Client: A tyrosine on one of the target's helices stands out, with binder side chains gathered around it. The target is the kinetochore protein SPC25 from Cyberlindnera fabianii: MSDVQTFDPEVEERLEKVTEKFNQFIARQKTEIIKAKENYTAKDLVKQLKDSALREQELQSQLEREINDANSSESRLSELRLKEKQLADERVSLEKQVSELKDKVEERRKELSKLKENQQRQGELDLPETMVYEQLLGFRIDGIQQDRLRLVFINIDPQDTKKEYSLDLDVSEHFYKILDVSPSLPQRDVDTALTQLNESRDLTHFLKTIRTLFKGL

The starting design is a 71-residue minibinder: GRAARRRREEQRRIYVRLLEFMIRALEDFLANVDRDGLDPRSDDGRFGILLMSYFVVDAQVVARRIRELES

Predicted structure:
Amino acid sequence: MSDVQTFDPEVEERLEKVTEKFNQFIARQKTEIIKAKENYTAKDLVKQLKDSALREQELQSQLEREINDANSSESRLSELRLKEKQLADERVSLEKQVSELKDKVEERRKELSKLKENQQRQGELDLPETMVYEQLLGFRIDGIQQDRLRLVFINIDPQDTKKEYSLDLDVSEHFYKILDVSPSLPQRDVDTALTQLNESRDLTHFLKTIRTLFKGL
Amino acid sequence: GRAARRRREEQRRIYVRLLEFMIRALEDFLANVDRDGLDPRSDDGRFGILLMSYFVVDAQVVARRIRELES
């Protein structure tokens, strides 16, 4: 990086590309959550369909046994035919509900696509949204020097939720190094967490591990 | 002056590395999801999605600050 002084268009292109990929992933997850809500309702309805179908099968076996065992009266046959008709009507009604849910799922997919477009536009303007995420996560990142990032955790001490716990990362090379931890943590635990981060590239797990270590103080 | 320009340039370089870190974290997350999957209902999945959502928003803020420092 010896020559470039300014914001590299390649970095901006990478940000735009990865943002688009992440937003597509979120839209798929929202669709899967909407599908899982409607698949939860549709899975609840599909489960109700399965439970109702199993029950219908049991009743048909019961009907067949009664017919087979039957020297029974004509009123018993009429009752069983009525039950069979009621179960058939219930099945048709449930199939209609499943079809209607499939239509609602597709409509929600279209709405999710529109929300993705709005989210991209709002992301450029929402500085206060960053603060909301930092509060929800209990975490932020500060750049304090070139190649040195400070990971700051709050909400660690329930008696002082604003007390800051920090870890400094050296990001100059592909493998991260830890430059400082405040307050101090057992070095073995820190080294283990760092090794796992560098092997897996799983920052999410690393941050949860570090938060747990800070809570153990 | 010249000291102010030097301070802006140093701050810009700090922000560029922060931005690159967040972009790399997003790329790694998506690669891990592609390889290993993600359960968005699990605690780990929800935390990961929330963290990456933060990085998307914060990266856009940092990118704007870099552009402001370039002028």
């Amino acid at each position: 990086m010896s020559d470039v002084q300014t914001f590299d268009p390649e970095v901006e292109e990478r940000l735009e590309k990865v943002t688009e990929k992440f937003n597509q992933f979120i839209a798929r997850q929202k669709t899967e959550i909407i599908k899982a809500k409607e698949n939860y309702t549709a899975k609840d309805l599909v489960k109700q369909l399965k439970d109702s179908a199993l029950r219908e099968q049991e009743l048909q076996s019961q009907l067949e046994r009664e017919i087979n065992d039957a020297n029974s009266s004509e009123s018993r046959l009429s009752e069983l035919r009525l039950k069979e008709k009621q179960l058939a009507d219930e099945r048709v009604s449930l199939e209609k509900q499943v079809s209607e849910l499939k239509d609602k799922v597709e409509e929600r997919r279209k709405e999710l696509s529109k929300l993705k477009e709005n989210q991209q536009r709002q992301g450029e303007l929402d500085l206060p949204e960053t603060m909301v995420y930092e509060q929800l996560l209990g975490f932020r990142i500060d750049g304090i020097q070139q190649d040195r990032l400070r990971l700051v955790f709050i909400n660690i001490d329930p008696q002082d939720t604003k007390k800051e716990y920090s870890l400094d990362l050296d990001v100059s090379e592909h493998f991260y190094k830890i430059l400082d931890v405040s307050p101090s943590l057992p070095q073995r635990d820190v080294d283990t967490a760092l090794t796992q981060l560098n092997e897996s590239r799983d920052l999410t797990h690393f941050l949860k591990t570090i938060r747990t270590l800070f809570k153990g103080l | 002056g010249r000291a102010a320009r030097r301070r802006r340039e140093e701050q810009r370089r700090i922000y560029v590395r922060l931005l690159e870190f967040m972009i790399r974290a997003l790329e790694d997350f998506l690669a891990n999801v592609d390889r290993d999957g993600l359960d968005p209902r699990s605690d780990d999945g929800r935390f990961g999605i929330l963290l990456m959502s933060y990085f998307v928003v914060d990266a856009q803020v940092v990118a704007r600050r870099i552009r402001e420092l370039e002028s």

Consultant: That is target Y133, which meets the second of the binder's two helices. The complexes here are modeled, so every binding outcome is a prediction, not a measurement. Each round is compared with the template, the best design so far.

Client: Round one pairs L30I with L51D. Binder L30, on the first helix, touches target K21, F22 and F25; L51, on the second, touches L137, F139 and L207.

Consultant: The pair is predicted to be severely damaging, and no reliable pose emerges. Burying aspartate among hydrophobic residues is probably costly, though neither replacement is isolated.

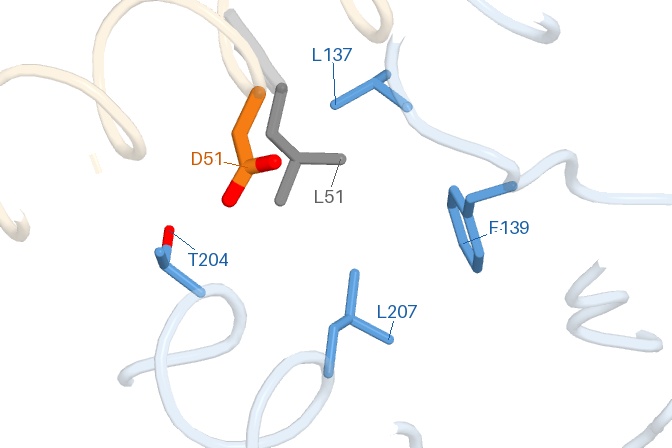
L51D overlaid on the earlier pose near target L137, F139 and L207, with the old side chain gray, the new one orange and target residues blue. These views use one predicted model apiece and draw its polar contacts as dashes; the description keeps to bonds found in a majority of the models.

Client: What about R24Q? This first-helix arginine hydrogen-bonds to target H174 and lies near the like-charged R201.

Consultant: It is predicted to be tolerated, without gain, so the template stays. Glutamine only grazes target Y176 and R201. Losing a hydrogen bond may offset relief from repulsion.

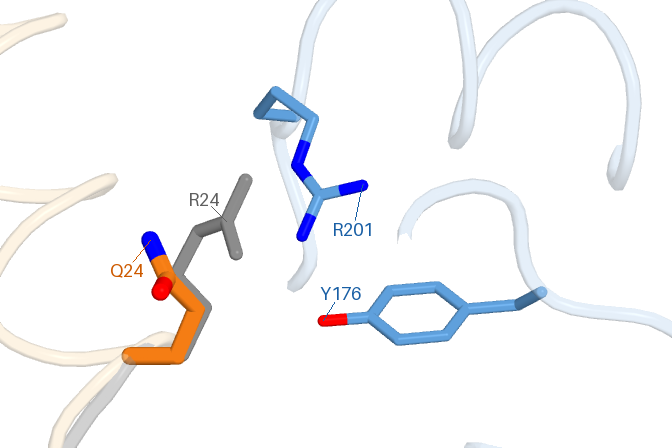
R24Q beside target Y176 and R201.

Client: And R13E, earlier on that helix, where arginine rests against target Q146?

Consultant: It underperforms in silico, with an uncertain placement. Glutamate might be repelled by neighboring target D147, but the contacts don't establish that.

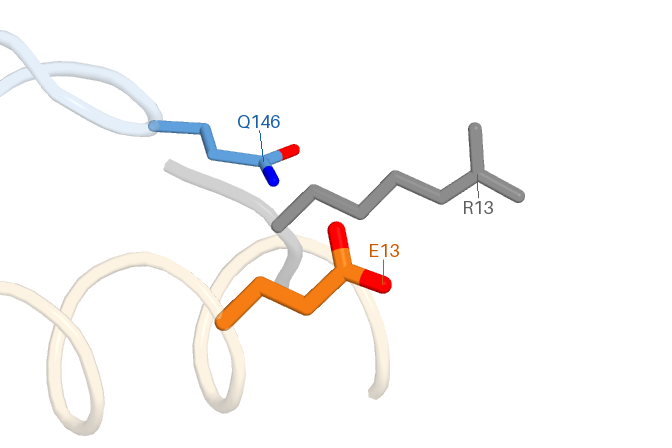
R13E beside target Q146.

Client: Next is L30P, at the leucine touching target K21, F22 and F25.

Consultant: This is computed to be highly unfavorable, and the complex is poorly defined. Proline lacks a backbone hydrogen-bond donor and probably disrupts the helix.

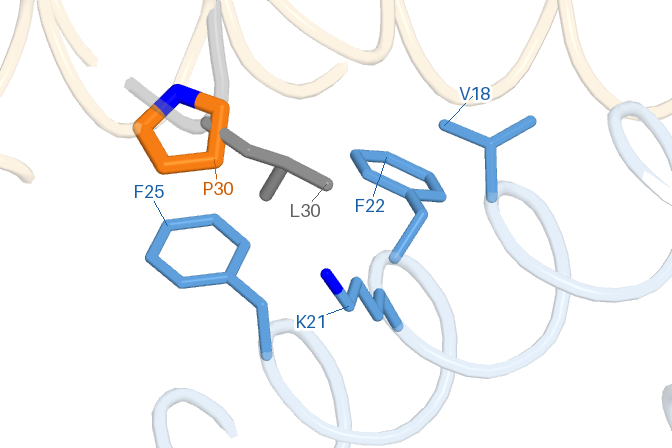
L30P overlaid on the earlier pose near target K21, F22 and F25.

Client: In the binder's loop, L38 contacts target F25 and R41 brushes A36. How do L38F and R41D fare together?

Consultant: The variant is predicted to bind more weakly. With no dependable pose, the added bulk and the charge reversal remain equally plausible causes.

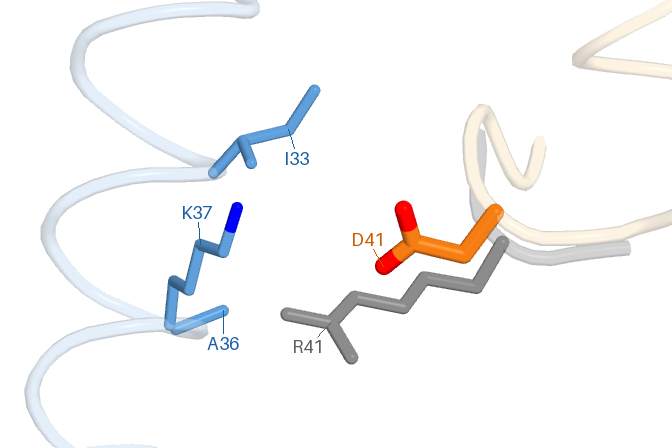
R41D near target I33, A36 and K37.

Client: Then D28W with I49K? First-helix D28 forms a salt bridge with target R201, and second-helix I49 leans on F25.

Consultant: Together they underperform badly in silico, leaving the binder's position unresolved. One removes a charge pair and the other puts charge at a hydrophobic contact; either could matter.

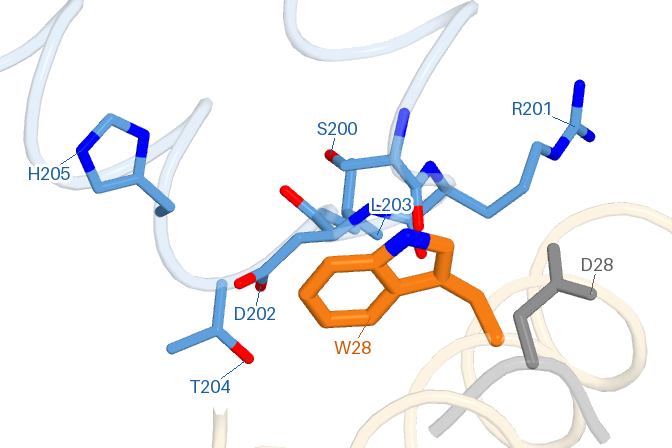
D28W overlaid on the earlier pose near target S200, R201 and D202.

Client: L18F changes a first-helix leucine lying against I141 and L149 on the target's strands.

Consultant: That is computed to be unfavorable. The model settles on no clear arrangement, but a rigid ring may be too bulky there.

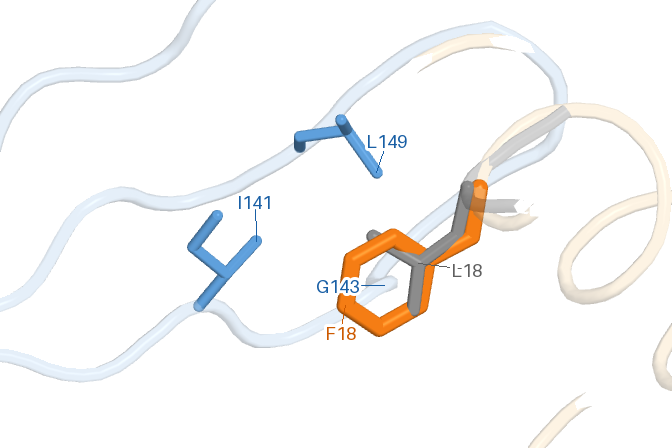
L18F near target I141, G143 and L149.

Client: What of F21Y? Binder F21, a turn further along, sits among target I141, L149, L169, V171, Y176 and L203.

Consultant: It is predicted to bind far more weakly, with no trustworthy pose. The pocket is largely hydrophobic, so the added hydroxyl probably lacks room or a hydrogen-bond partner.

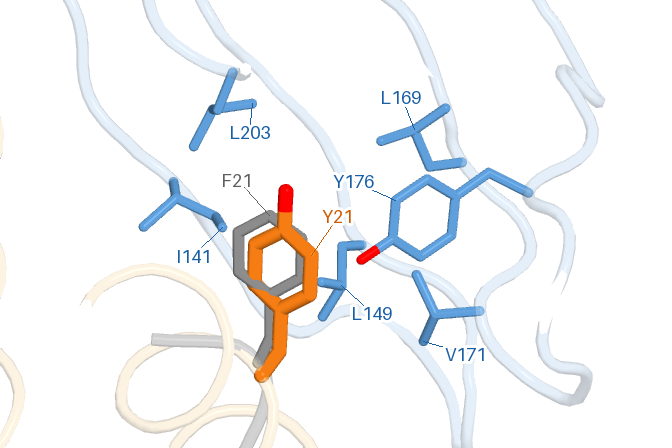
F21Y amid target I141, L149, L169, V171, Y176 and L203.

Client: Now E20L with V57E. First-helix E20 skims target V11, while second-helix V57 meets E129, T130 and Y133.

Consultant: The combination is predicted to be very damaging, and its geometry is uncertain. Glutamate beside target E129 suggests repulsion, although E20L may contribute.

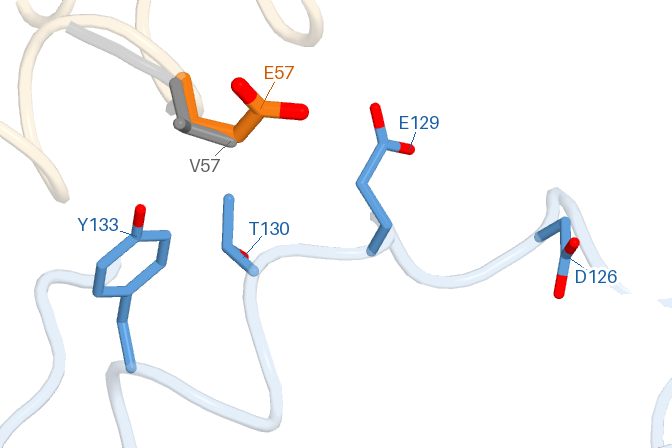
V57E near target E129, T130 and Y133.

Client: How about F21L with N32F? Binder F21 fills that pocket, and N32, on the same helix, hydrogen-bonds to the backbone of target S200 and R201.

Consultant: This pair underperforms by a wide margin in silico and yields no convincing complex. Leucine may underfill the pocket, and phenylalanine cannot make asparagine's side-chain hydrogen bonds. Their effects cannot be separated.

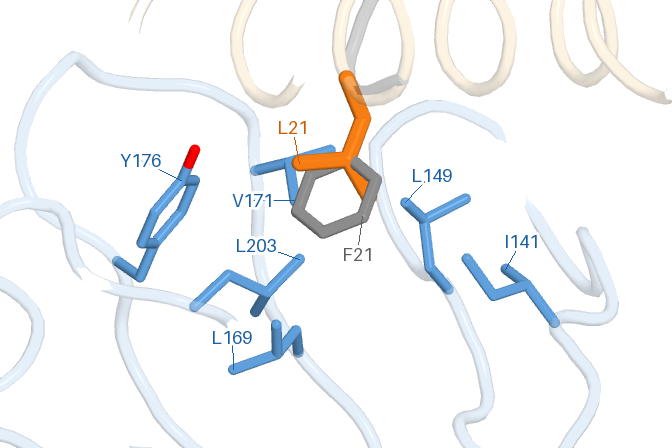
F21L overlaid on the earlier pose amid target I141, L149, Y176 and L203.

Client: Next come D34A and A59M. First-helix D34 has no stable target contact, and second-helix A59 just reaches target L15.

Consultant: They are predicted to be strongly advantageous, and both enter the template. Neither new residue holds a steady contact, so contacts don't explain the gain. Alanine and methionine both suit helices and might stabilize the binder, but neither can be credited alone.

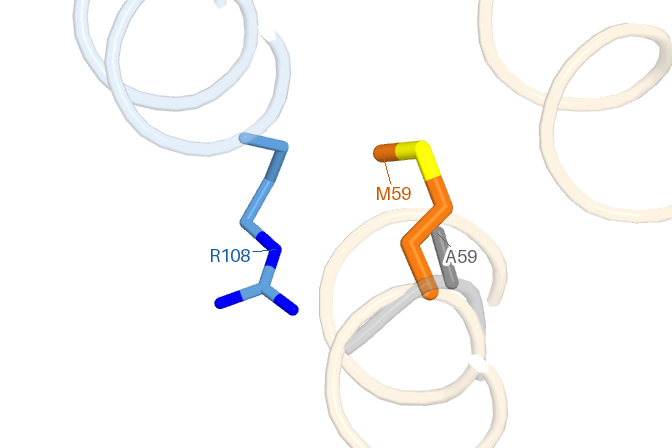
A59M with target R108.

Client: On that template, what does D58K do? The second-helix aspartate sits close to target E134, another negative charge.

Consultant: It outperforms greatly in silico and is carried forward. Lysine forms a salt bridge with E134, contacts target T130 and I141, and hydrogen-bonds to the I141 backbone. Turning repulsion into attraction likely explains the gain, helped by the longer reach.

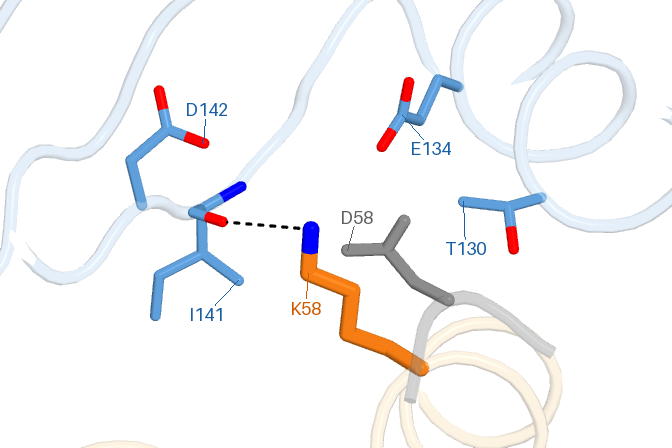
D58K near target T130, E134, I141 and D142.

Client: And F55I, where the second-helix phenylalanine lies against target L203?

Consultant: It is computed to be neutral, so the template keeps F55. Isoleucine scarcely reaches L203, and binder L18 and F21 lose contact with target I141. The interface apparently absorbs some loosening here.

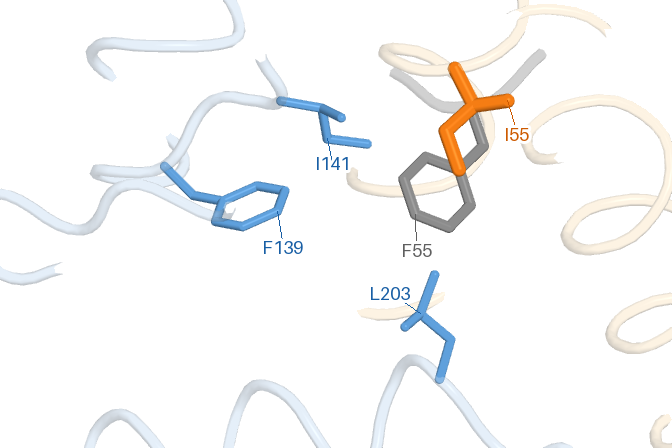
F55I near target F139, I141 and L203.

Client: What about L50Q with R67N, both on the second helix? L50 touches target Y133, L136 and L137; R67 has no lasting contact in this template.

Consultant: Binding is predicted to stay about the same, and neither is kept. Glutamine retains contact with L136, while asparagine brushes target K116. Position 50 may be exposed enough to accept a polar group.

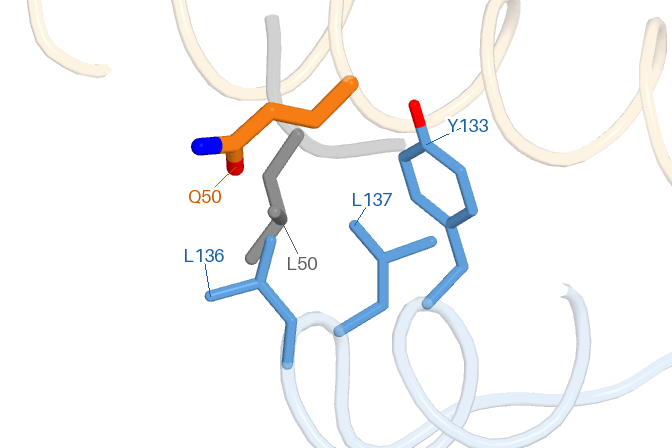
L50Q near target Y133, L136 and L137.

Client: Then I14V with L30I, on the first helix? I14 lies along target G143, I144, Q145 and Q146, and L30 now only grazes L94 and V98.

Consultant: The pair is predicted to be tolerated but no better, leaving the template unchanged. Valine still meets G143 and Q145; isoleucine holds no steady contact. Both changes are conservative, which probably helps. This hints that L51D drove the first round's loss, though the template and the surroundings of position 30 differed then.

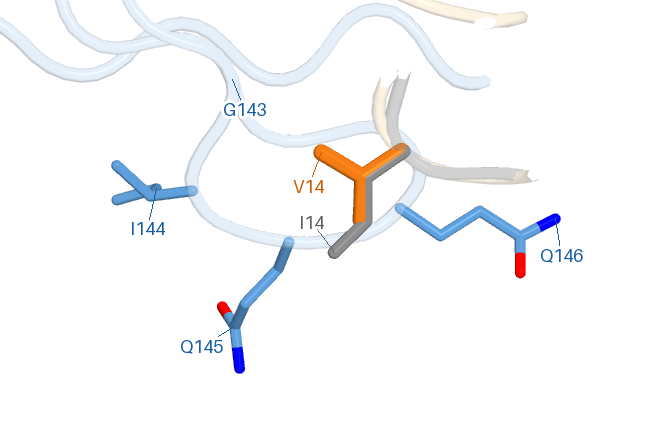
I14V along target G143, I144, Q145 and Q146.

Client: Which design is best overall?

Consultant: The one carrying D34A, D58K and A59M, predicted to bind far more tightly than the start, with a confidently modeled interface: GRAARRRREEQRRIYVRLLEFMIRALEDFLANVARDGLDPRSDDGRFGILLMSYFVVKMQVVARRIRELES

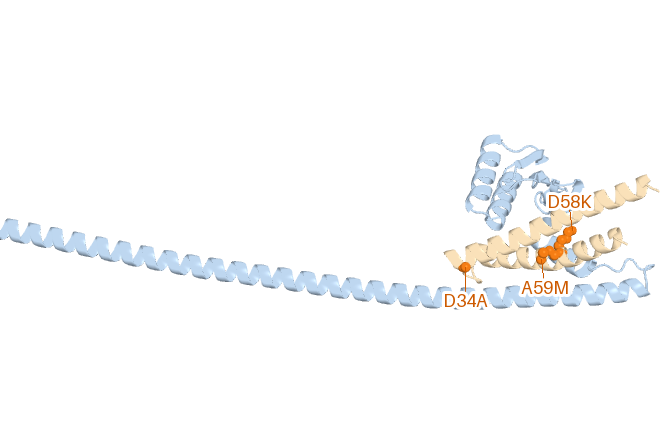
The final complex, with the target pale blue, the binder pale orange and side chains differing from the start as orange spheres.

Client: So what does this target want from a binder?

Consultant: The predictions favor a hydrophobic center with matched polar edges. On the binder's first helix, that means phenylalanine at 21 in the pocket around target L169 and Y176, with leucine at 18 beside it. On the second, F47 and L51 cover target L137 and L207, and V57 meets Y133. Binder Y54 also lies against Y133 and hydrogen-bonds to E134 and the I141 backbone, although neither it nor F47 is varied here.

At the edges, the models favor lysine at 58, facing target E134, and retain salt bridges from binder R17 to D147 and D44 to K208, plus the backbone hydrogen bonds of N32. Alanine at 34 and methionine at 59 are favored as a pair, while 14, 24, 50 and 55 accept the replacements tried.

The predictions argue against tyrosine at 21, phenylalanine at 18, proline at 30 and acidic residues at 13 or 58. Less certainly, because these come from paired replacements, they disfavor acidic residues at 51 or 57 and a smaller side chain at 21.